Design review of a minibinder against a tautomerase cis-CaaD-like protein

The starting design was an 89-residue minibinder that met its target through helix 1, helix 3 and a loop. The target was a tautomerase cis-CaaD-like domain-containing protein from leotiomyceta, possibly a single domain of it. All structures and binding effects here came from computation, not measurement.

Target: MSPSTDDGKYFSVYKVQYRLAVQDPDMPQPRYHTVIFVETKDDKSGYIHHVTGDLVGGMRYERKPGHQPEQSQTFHGKQLLGRVRESKYSRLHEICAQQPAPGKQKKFNPTTMRTEPIKPNGDFYQPGEPRQRLIKCTEWTLERAIPALQREGILEA

Starting design: GEEEEEEEEESEEEVIEKIRNAATALLLIQQDILAAAAAGGSLSKETKRRDREIIRAVKAELRRARRRHGADVGELIVQADGLRRILRR

The predicted pose of the binder on its target:
């Protein structure tokens, strides 16, 4: 026997990209702020699921309310990822929250006067030294959050 | 009414322009410090004080953008802090 809640309702789930005011000079261009957006209301508003912060202090996962993405002046594009049953939406949030957020990856360098990438041990790179790839909101979303949602089978067609 | 409200909400485009202006200001200060050092000297005491004041204003704008619009400006704030510390020496 189903509960009285509306278990037949689905929320559309999108990958959404927003333009950034400044580009990160240490990452491949162009960069966008990439989020998972879950459309939960008739006015096409809903919730943004993303990591926020920066590579100096590290990033953290956050869920926050969001307007319809196309209403933003920085909206770049969206892609449907699938749909989630309303009754499973809290699980979508839990899965995203379980994915490790990007940590500290940059520090201010007083020699060059730049905020620059650092090695895992906190030191700056020497010239010619191989650099580790930087991981920010796009990489977390595409490589961690979305694959986890897909593995759990929570996104339906 | 005659009450003046300074609470007009900035458009997203205005916020972006302010962030770009802030980034430009920090770059110019960085370049001035490096150019003075390459010439064997340092910026004058008056120029350092003026640049620190510019950085303070820039940080206030960046913090407002983050608070009100969630702007991703943490790296610019760290950059501003680093330059300000250099200018205090």
């Amino acid at each position: 026997m189903s509960p009285s809640t509306d278990d037949g309702k689905y929320f559309s789930v999108y990958k959404v990209q927003y333009r950034l005011a400044v580009q990160d000079p240490d990452m491949p261009q162009p960069r966008y702020h990439t989020v998972i957006f879950v459309e939960t209301k008739d006015d096409k508003s809903g919730y943004i699921h993303h990591v926020t912060g920066d590579l100096v202090g590290g990033m953290r996962y956050e869920r926050k309310p969001g307007h319809q993405p196309e209403q933003s002046q920085t909206f770049h594009g969206k892609q449907l990822l699938g749909r989630v049953r309303e009754s499973k939406y809290s699980r979508l949030h839990e899965i995203c929250a379980q994915q490790p957020a990007p940590g500290k990856q940059k520090k201010f360098n007083p020699t060059t006067m730049r905020t620059e990438p650092i090695k895992p041990n906190g030191d700056f790179y020497q010239p010619g030294e191989p650099r580790q790839r930087l991981i920010k909101c796009t990489e977390w979303t595409l490589e961690r959050a979305i694959p986890a949602l897909q593995r759990e089978g929570i996104l339906e067609a | 009414g005659e009450e003046e409200e300074e609470e007009e909400e900035e458009s997203e485009e205005e916020v972006i322009e302010k962030i770009r202006n802030a980034a430009t200001a920090l770059l110019l200060i960085q370049q001035d410090i490096l150019a003075a050092a390459a010439a064997g000297g340092s910026l004058s005491k008056e120029t350092k004080r003026r640049d620190r004041e510019i950085i303070r204003a820039v940080k206030a704008e960046l913090r407002r953008a983050r608070r009100r619009h969630g702007a991703d400006v943490g790296e610019l704030i760290v950059q501003a802090d680093g330059l300000r510390r250099i200018l205090r020496r």

Early in helix 1, binder E12 and E13 lay against target Q73, while I16, I19 and R20 gathered around target A21. Farther along, binder Q30, I33 and L34 met target M113, as did L83 and I86 from helix 3. Binder Q79 hydrogen-bonded to target M113 and T115, and binder D72 and E75 formed salt bridges with target K136 and K106, respectively.

1. Put simply, I86->L was predicted to make the binder stick less tightly. On helix 3, isoleucine had rested against target P110 and M113; leucine kept M113 but traded P110 for F108. Both are hydrophobic and the same size, so the position of the branch probably mattered. I86 stayed.

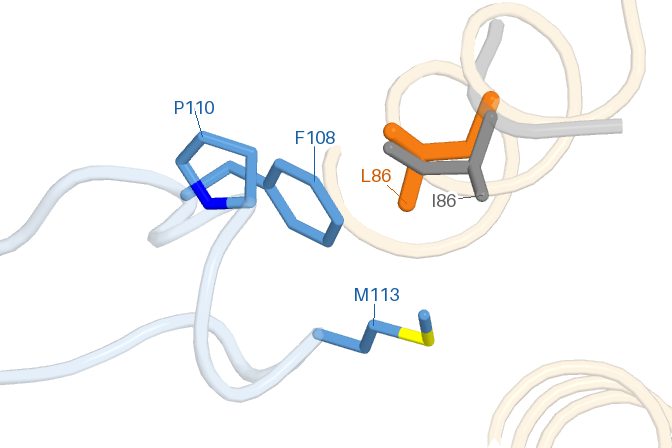
I86->L beside target F108, P110 and M113, with the old side chain gray, the new one orange and target residues blue. Each close-up shows one of several predicted models, with close polar atoms joined by dashes; the description keeps to bonds found in a majority of the models.

2. Model output for S11->D with E75->N: greatly impaired binding. Loop position 11 only grazed target Q73 with either residue. On helix 3, asparagine hydrogen-bonded to target D24, which the glutamate had probably repelled, but gave up the salt bridge to target K106. That loss was the likelier cause, though the changes were not separated. Neither was kept.

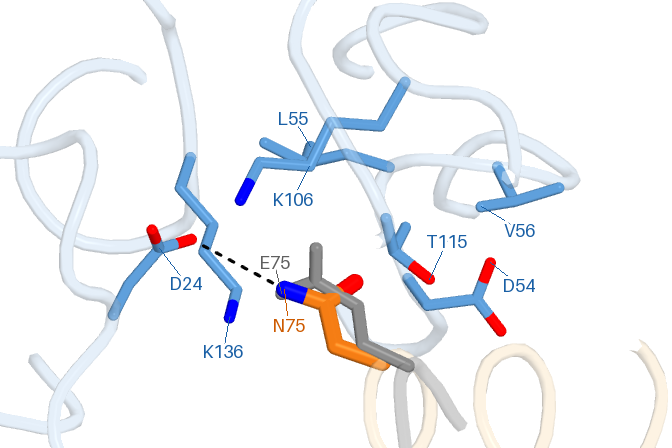
E75->N among target D24, K106, T115 and K136.

3. When R20->K and A23->V were made together, predicted binding went down. On helix 1, lysine kept arginine's charge but lost its hydrogen bond to the backbone of target A21, while valine pressed more fully against target V22. Binder E12 also lost a backbone hydrogen bond to target Q73. Either change could have been responsible, and both were dropped.

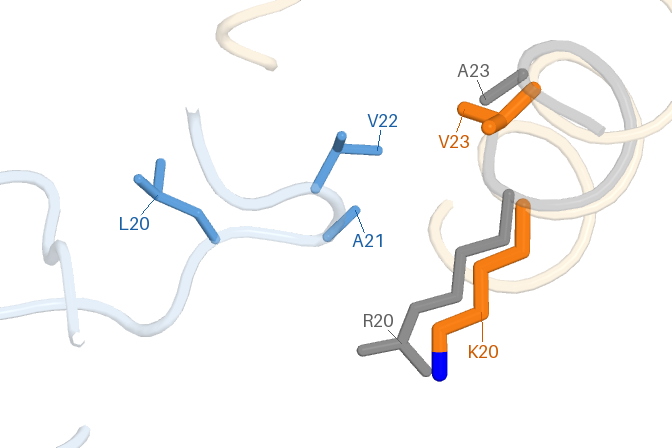
R20->K and A23->V near target L20, A21 and V22.

4. With E12->N and D72->W installed, the mutant was expected to be a far inferior binder. E12 had hydrogen-bonded to target S72 and Q73, and D72 had paired with target K136. The changes removed an acid from each of these separate sites, but the mutant could not be placed reliably, so its contacts offered no explanation. It was set aside.

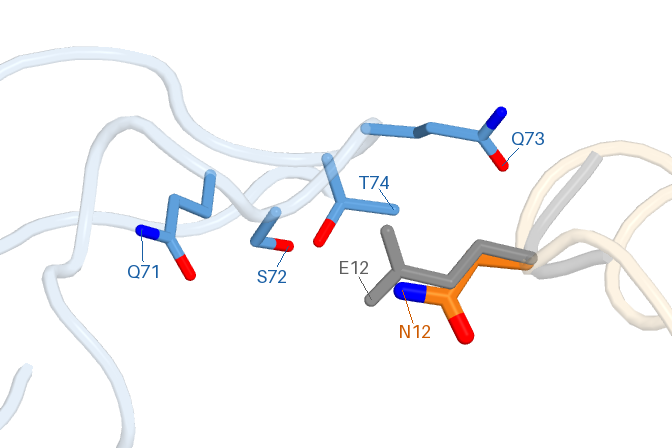
E12->N, laid onto the earlier design's pose, near target S72, Q73 and T74.

5. Computed outcome of D72->K: a strongly destabilized complex. The loop aspartate's salt bridge to target K136 disappeared, and lysine merely brushed target G53. Binder E12 also exchanged a hydrogen bond to target Q73 for one to T74. Reversing the charge near a target lysine probably turned attraction into repulsion. D72 was retained.

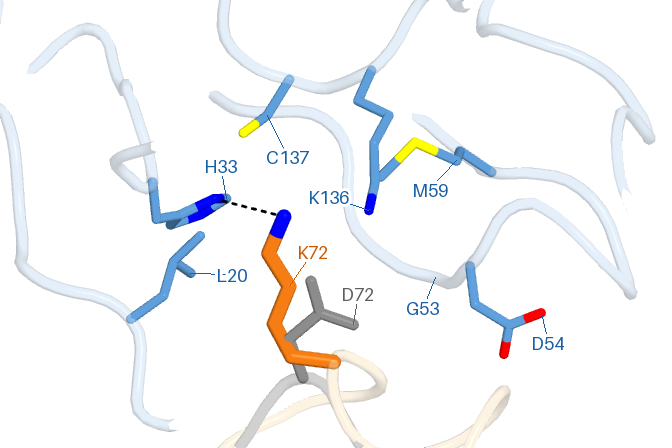
D72->K near target G53, D54 and K136.

6. In short, I86->K made the modelled binder stick much less tightly. The binder adopted a different pose, and lysine found no lasting contact in place of isoleucine's with target P110 and M113. A long, charged side chain apparently did not suit this nonpolar patch. The change was discarded.

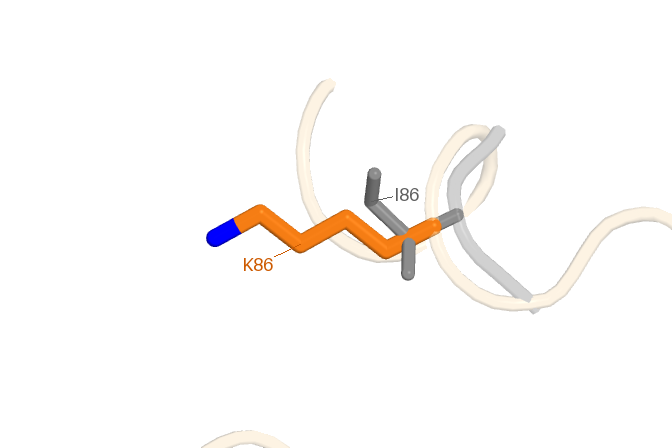
I86->K, with the old binder laid onto the new pose and no target residue close enough to draw.

7. For I16->F, G82->D and L83->F together, the model reported impaired binding. On helix 1, F16 added target R19 and L20 to the existing contacts with A21 and T74. On helix 3, D82 leaned against target F108, and F83 kept leucine's partners, F108 and M113. Binder Q30 gained a backbone hydrogen bond from its side chain's new reach to target M113, but binder R20 and Q79 lost theirs to the backbone of target A21 and T115. Added bulk may have disturbed the fit. None of the changes was kept.

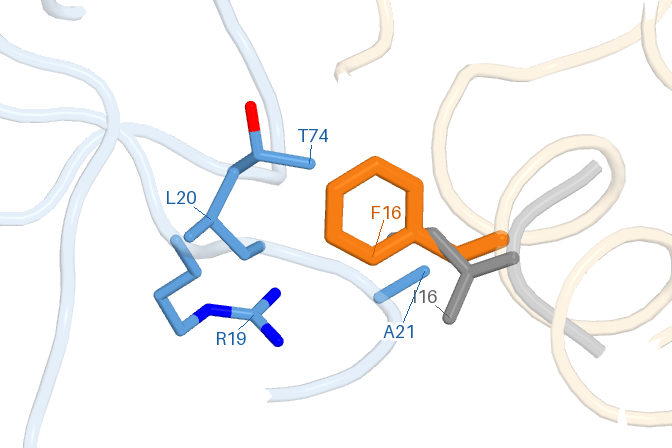
I16->F against target R19, L20, A21 and T74.

8. When I19->V, R20->N and Q30->T were combined on helix 1, predicted binding fell sharply. The smaller V19 and T30 still touched target A21 and M113, respectively. Asparagine, however, lost the hydrogen bond to the A21 backbone, and binder Q79 lost one to target T115. As in mutant 3, arginine's reach may have been missed, but it was not tested alone. The starting design remained the best design so far.

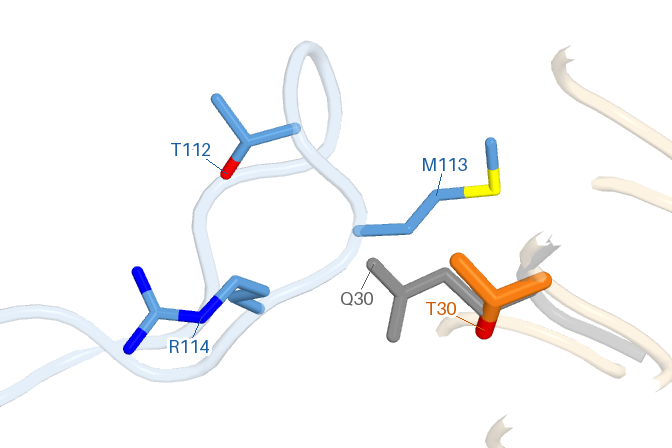
Q30->T beside target T112, M113 and R114.

9. With E75->A in place, the prediction was a much poorer binder. Alanine removed the acid that had paired with target K106, along with its unfavorable closeness to target D24. The resulting pose was too uncertain to interpret, but together with mutant 2 the outcome suggested that the salt bridge outweighed the repulsion. E75 stayed.

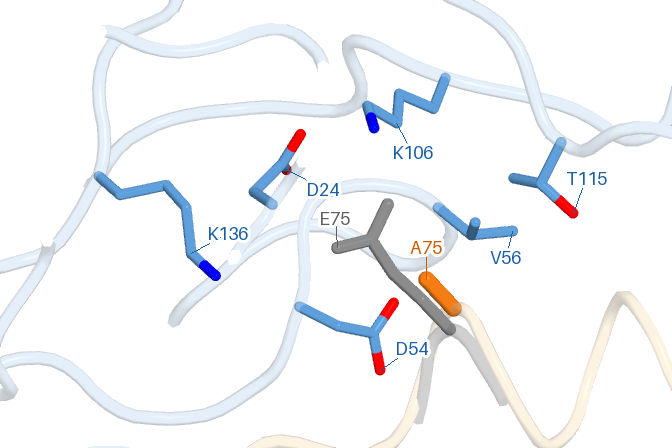
E75->A among target D24, K106, T115 and K136.

10. The computed effect of G74->H was to destabilize the complex greatly. Glycine on helix 3 had scarcely reached target D54. Histidine lay against it, while binder Q79 lost its contact with target F108 and a hydrogen bond to T115. The ring probably crowded the helix out of position, and glycine was kept.

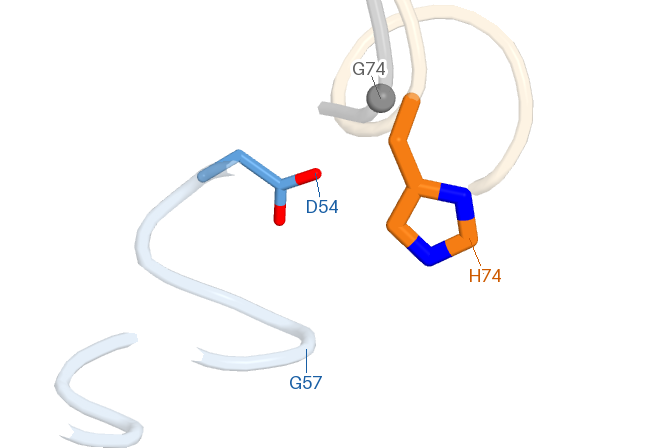
G74->H near target D54 and G57.

11. Put simply, Q30->R with A37->M was predicted to make the binder stick more tightly. On helix 1, glutamine had simply rested against target M113. Arginine kept that contact, reached R114 and hydrogen-bonded to the backbone of T112 and M113, a natural role for a long donor facing carbonyls. M37 only skimmed M113, so arginine seemed the larger contributor, although it was not isolated. This mutant became the best design so far.

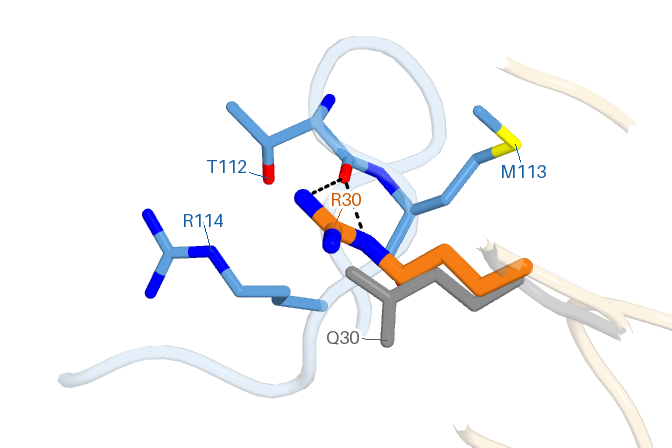
Q30->R beside target T112, M113 and R114.

12. Model output for A23->V, now on its own: impaired binding. Valine again made fuller contact with target V22, but binder I16 lost touch with target T74. The extra bulk may have nudged helix 1 away, and could also have contributed in mutant 3. A23 was retained.

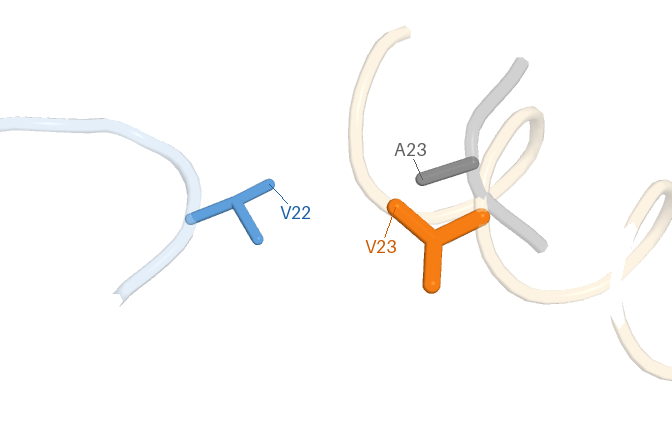
A23->V next to target V22.

13. When Q79->D was made, predicted binding went up. On helix 3, aspartate gave up glutamine's contact with target F108 and its hydrogen bond to the M113 backbone, yet stayed against R114 and hydrogen-bonded to T115. Binder M37 settled against target M113, and binder E75 against T115. The shorter side chain may have allowed a closer fit, and its charge may have suited R114, though no salt bridge appeared. The change was carried forward.

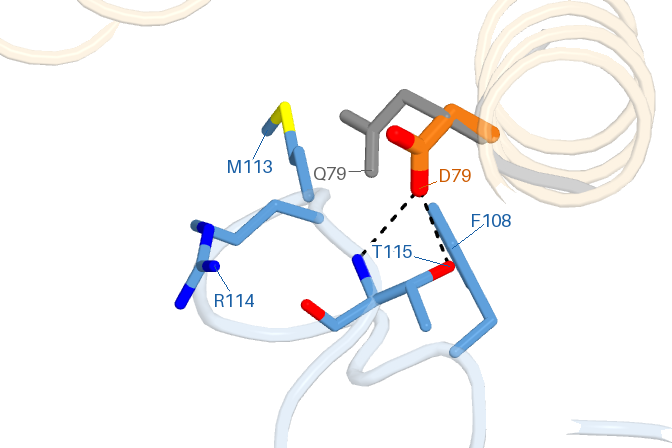
Q79->D among target F108, M113, R114 and T115.

14. With E75->A installed in this newer design, the mutant was expected to be an inferior binder. Alanine still touched target T115 but lost the salt bridge to K106. The penalty was smaller than in mutant 9, perhaps because the rest of the interface now held better. E75 again stayed.

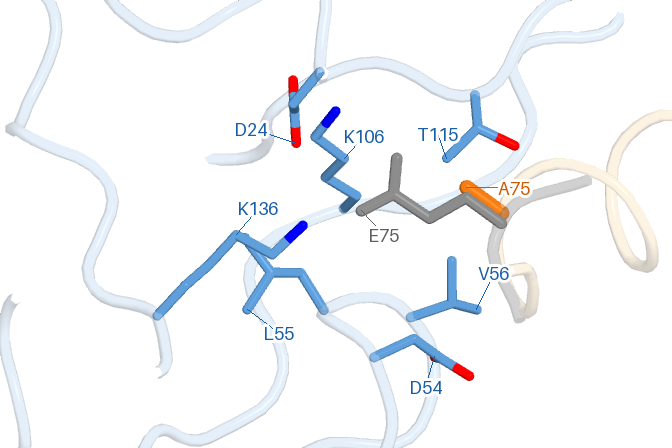
E75->A near target D24, K106 and T115.

15. Computed outcome of I19->V, V78->S and I86->T: a more stable complex. V19 kept the contact with target A21. On helix 3, S78 still met target V56 and added a hydrogen bond to T115, while T86 kept target M113 but let go of F108. The new hydroxyl bond was a plausible source of the gain, though no change was isolated. Threonine, unlike leucine or lysine, also preserved isoleucine's branching next to the backbone. All three changes entered the best design so far.

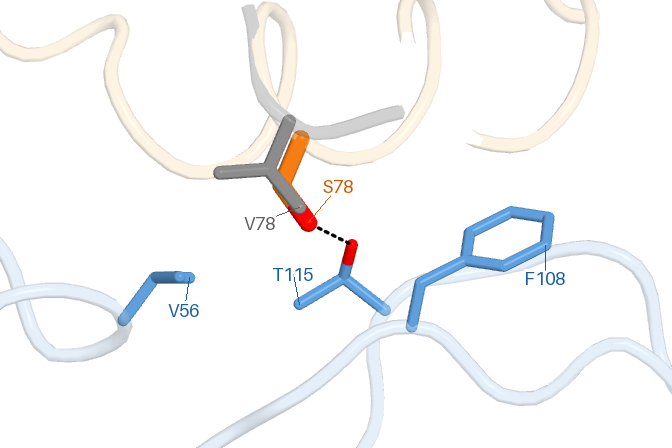
V78->S near target V56, F108 and T115.

16. In short, L83->F left the modelled binder sticking about as before. The ring on helix 3 added target F108 to leucine's contact with M113, while binder R30 lost its contact with target R114. These effects may have cancelled, which hinted that the other changes drove the loss in mutant 7. L83 stayed.

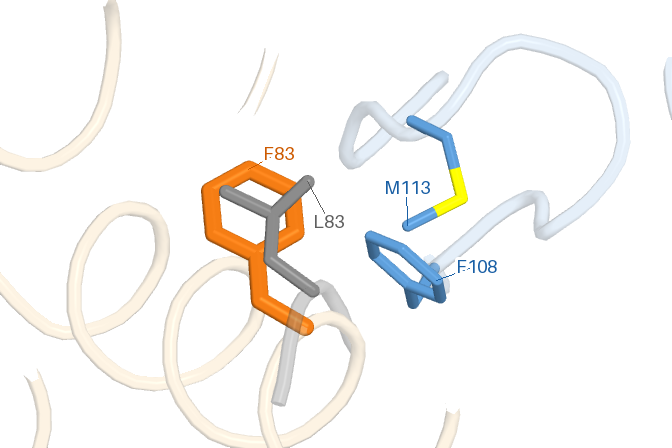
L83->F beside target F108 and M113.

The best design overall was mutant 15, carrying I19->V, Q30->R, A37->M, V78->S, Q79->D and I86->T. Its interface was modelled with confidence, and it was predicted to bind far better than the start.

Final design: GEEEEEEEEESEEEVIEKVRNAATALLLIRQDILAAMAAGGSLSKETKRRDREIIRAVKAELRRARRRHGADVGELISDADGLRRTLRR

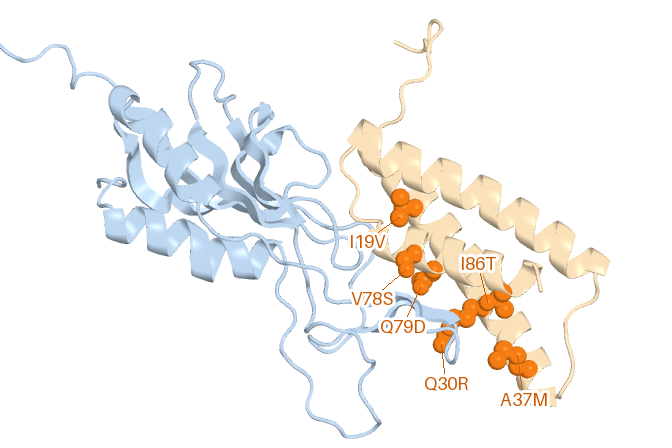
The final complex, with the target pale blue, the binder pale orange and side chains that differ from the start shown as orange spheres.

The predictions favored acids at binder positions 72 and 75, facing target K136 and K106, even with target D24 and D26 nearby. Around target M113 they favored nonpolar cover from I33, L34 and leucine or phenylalanine at 83, with isoleucine or threonine at 86. Target T115 was best served by short hydrogen-bonding side chains, D79 and S78, and the backbone of target T112 and M113 by R30. On helix 1, the favored designs kept E12 against target S72 and Q73, and I16, a small hydrophobe at 19 and R20 around target A21. Support for positions 12, 16, 19, 20, 30 and 78, and for threonine at 86, came only from combined changes. The predictions argued against lysine at 72 or 86, leucine at 86, removing the acid at 75, and added bulk at 23 or 74, where new local contacts came with losses elsewhere.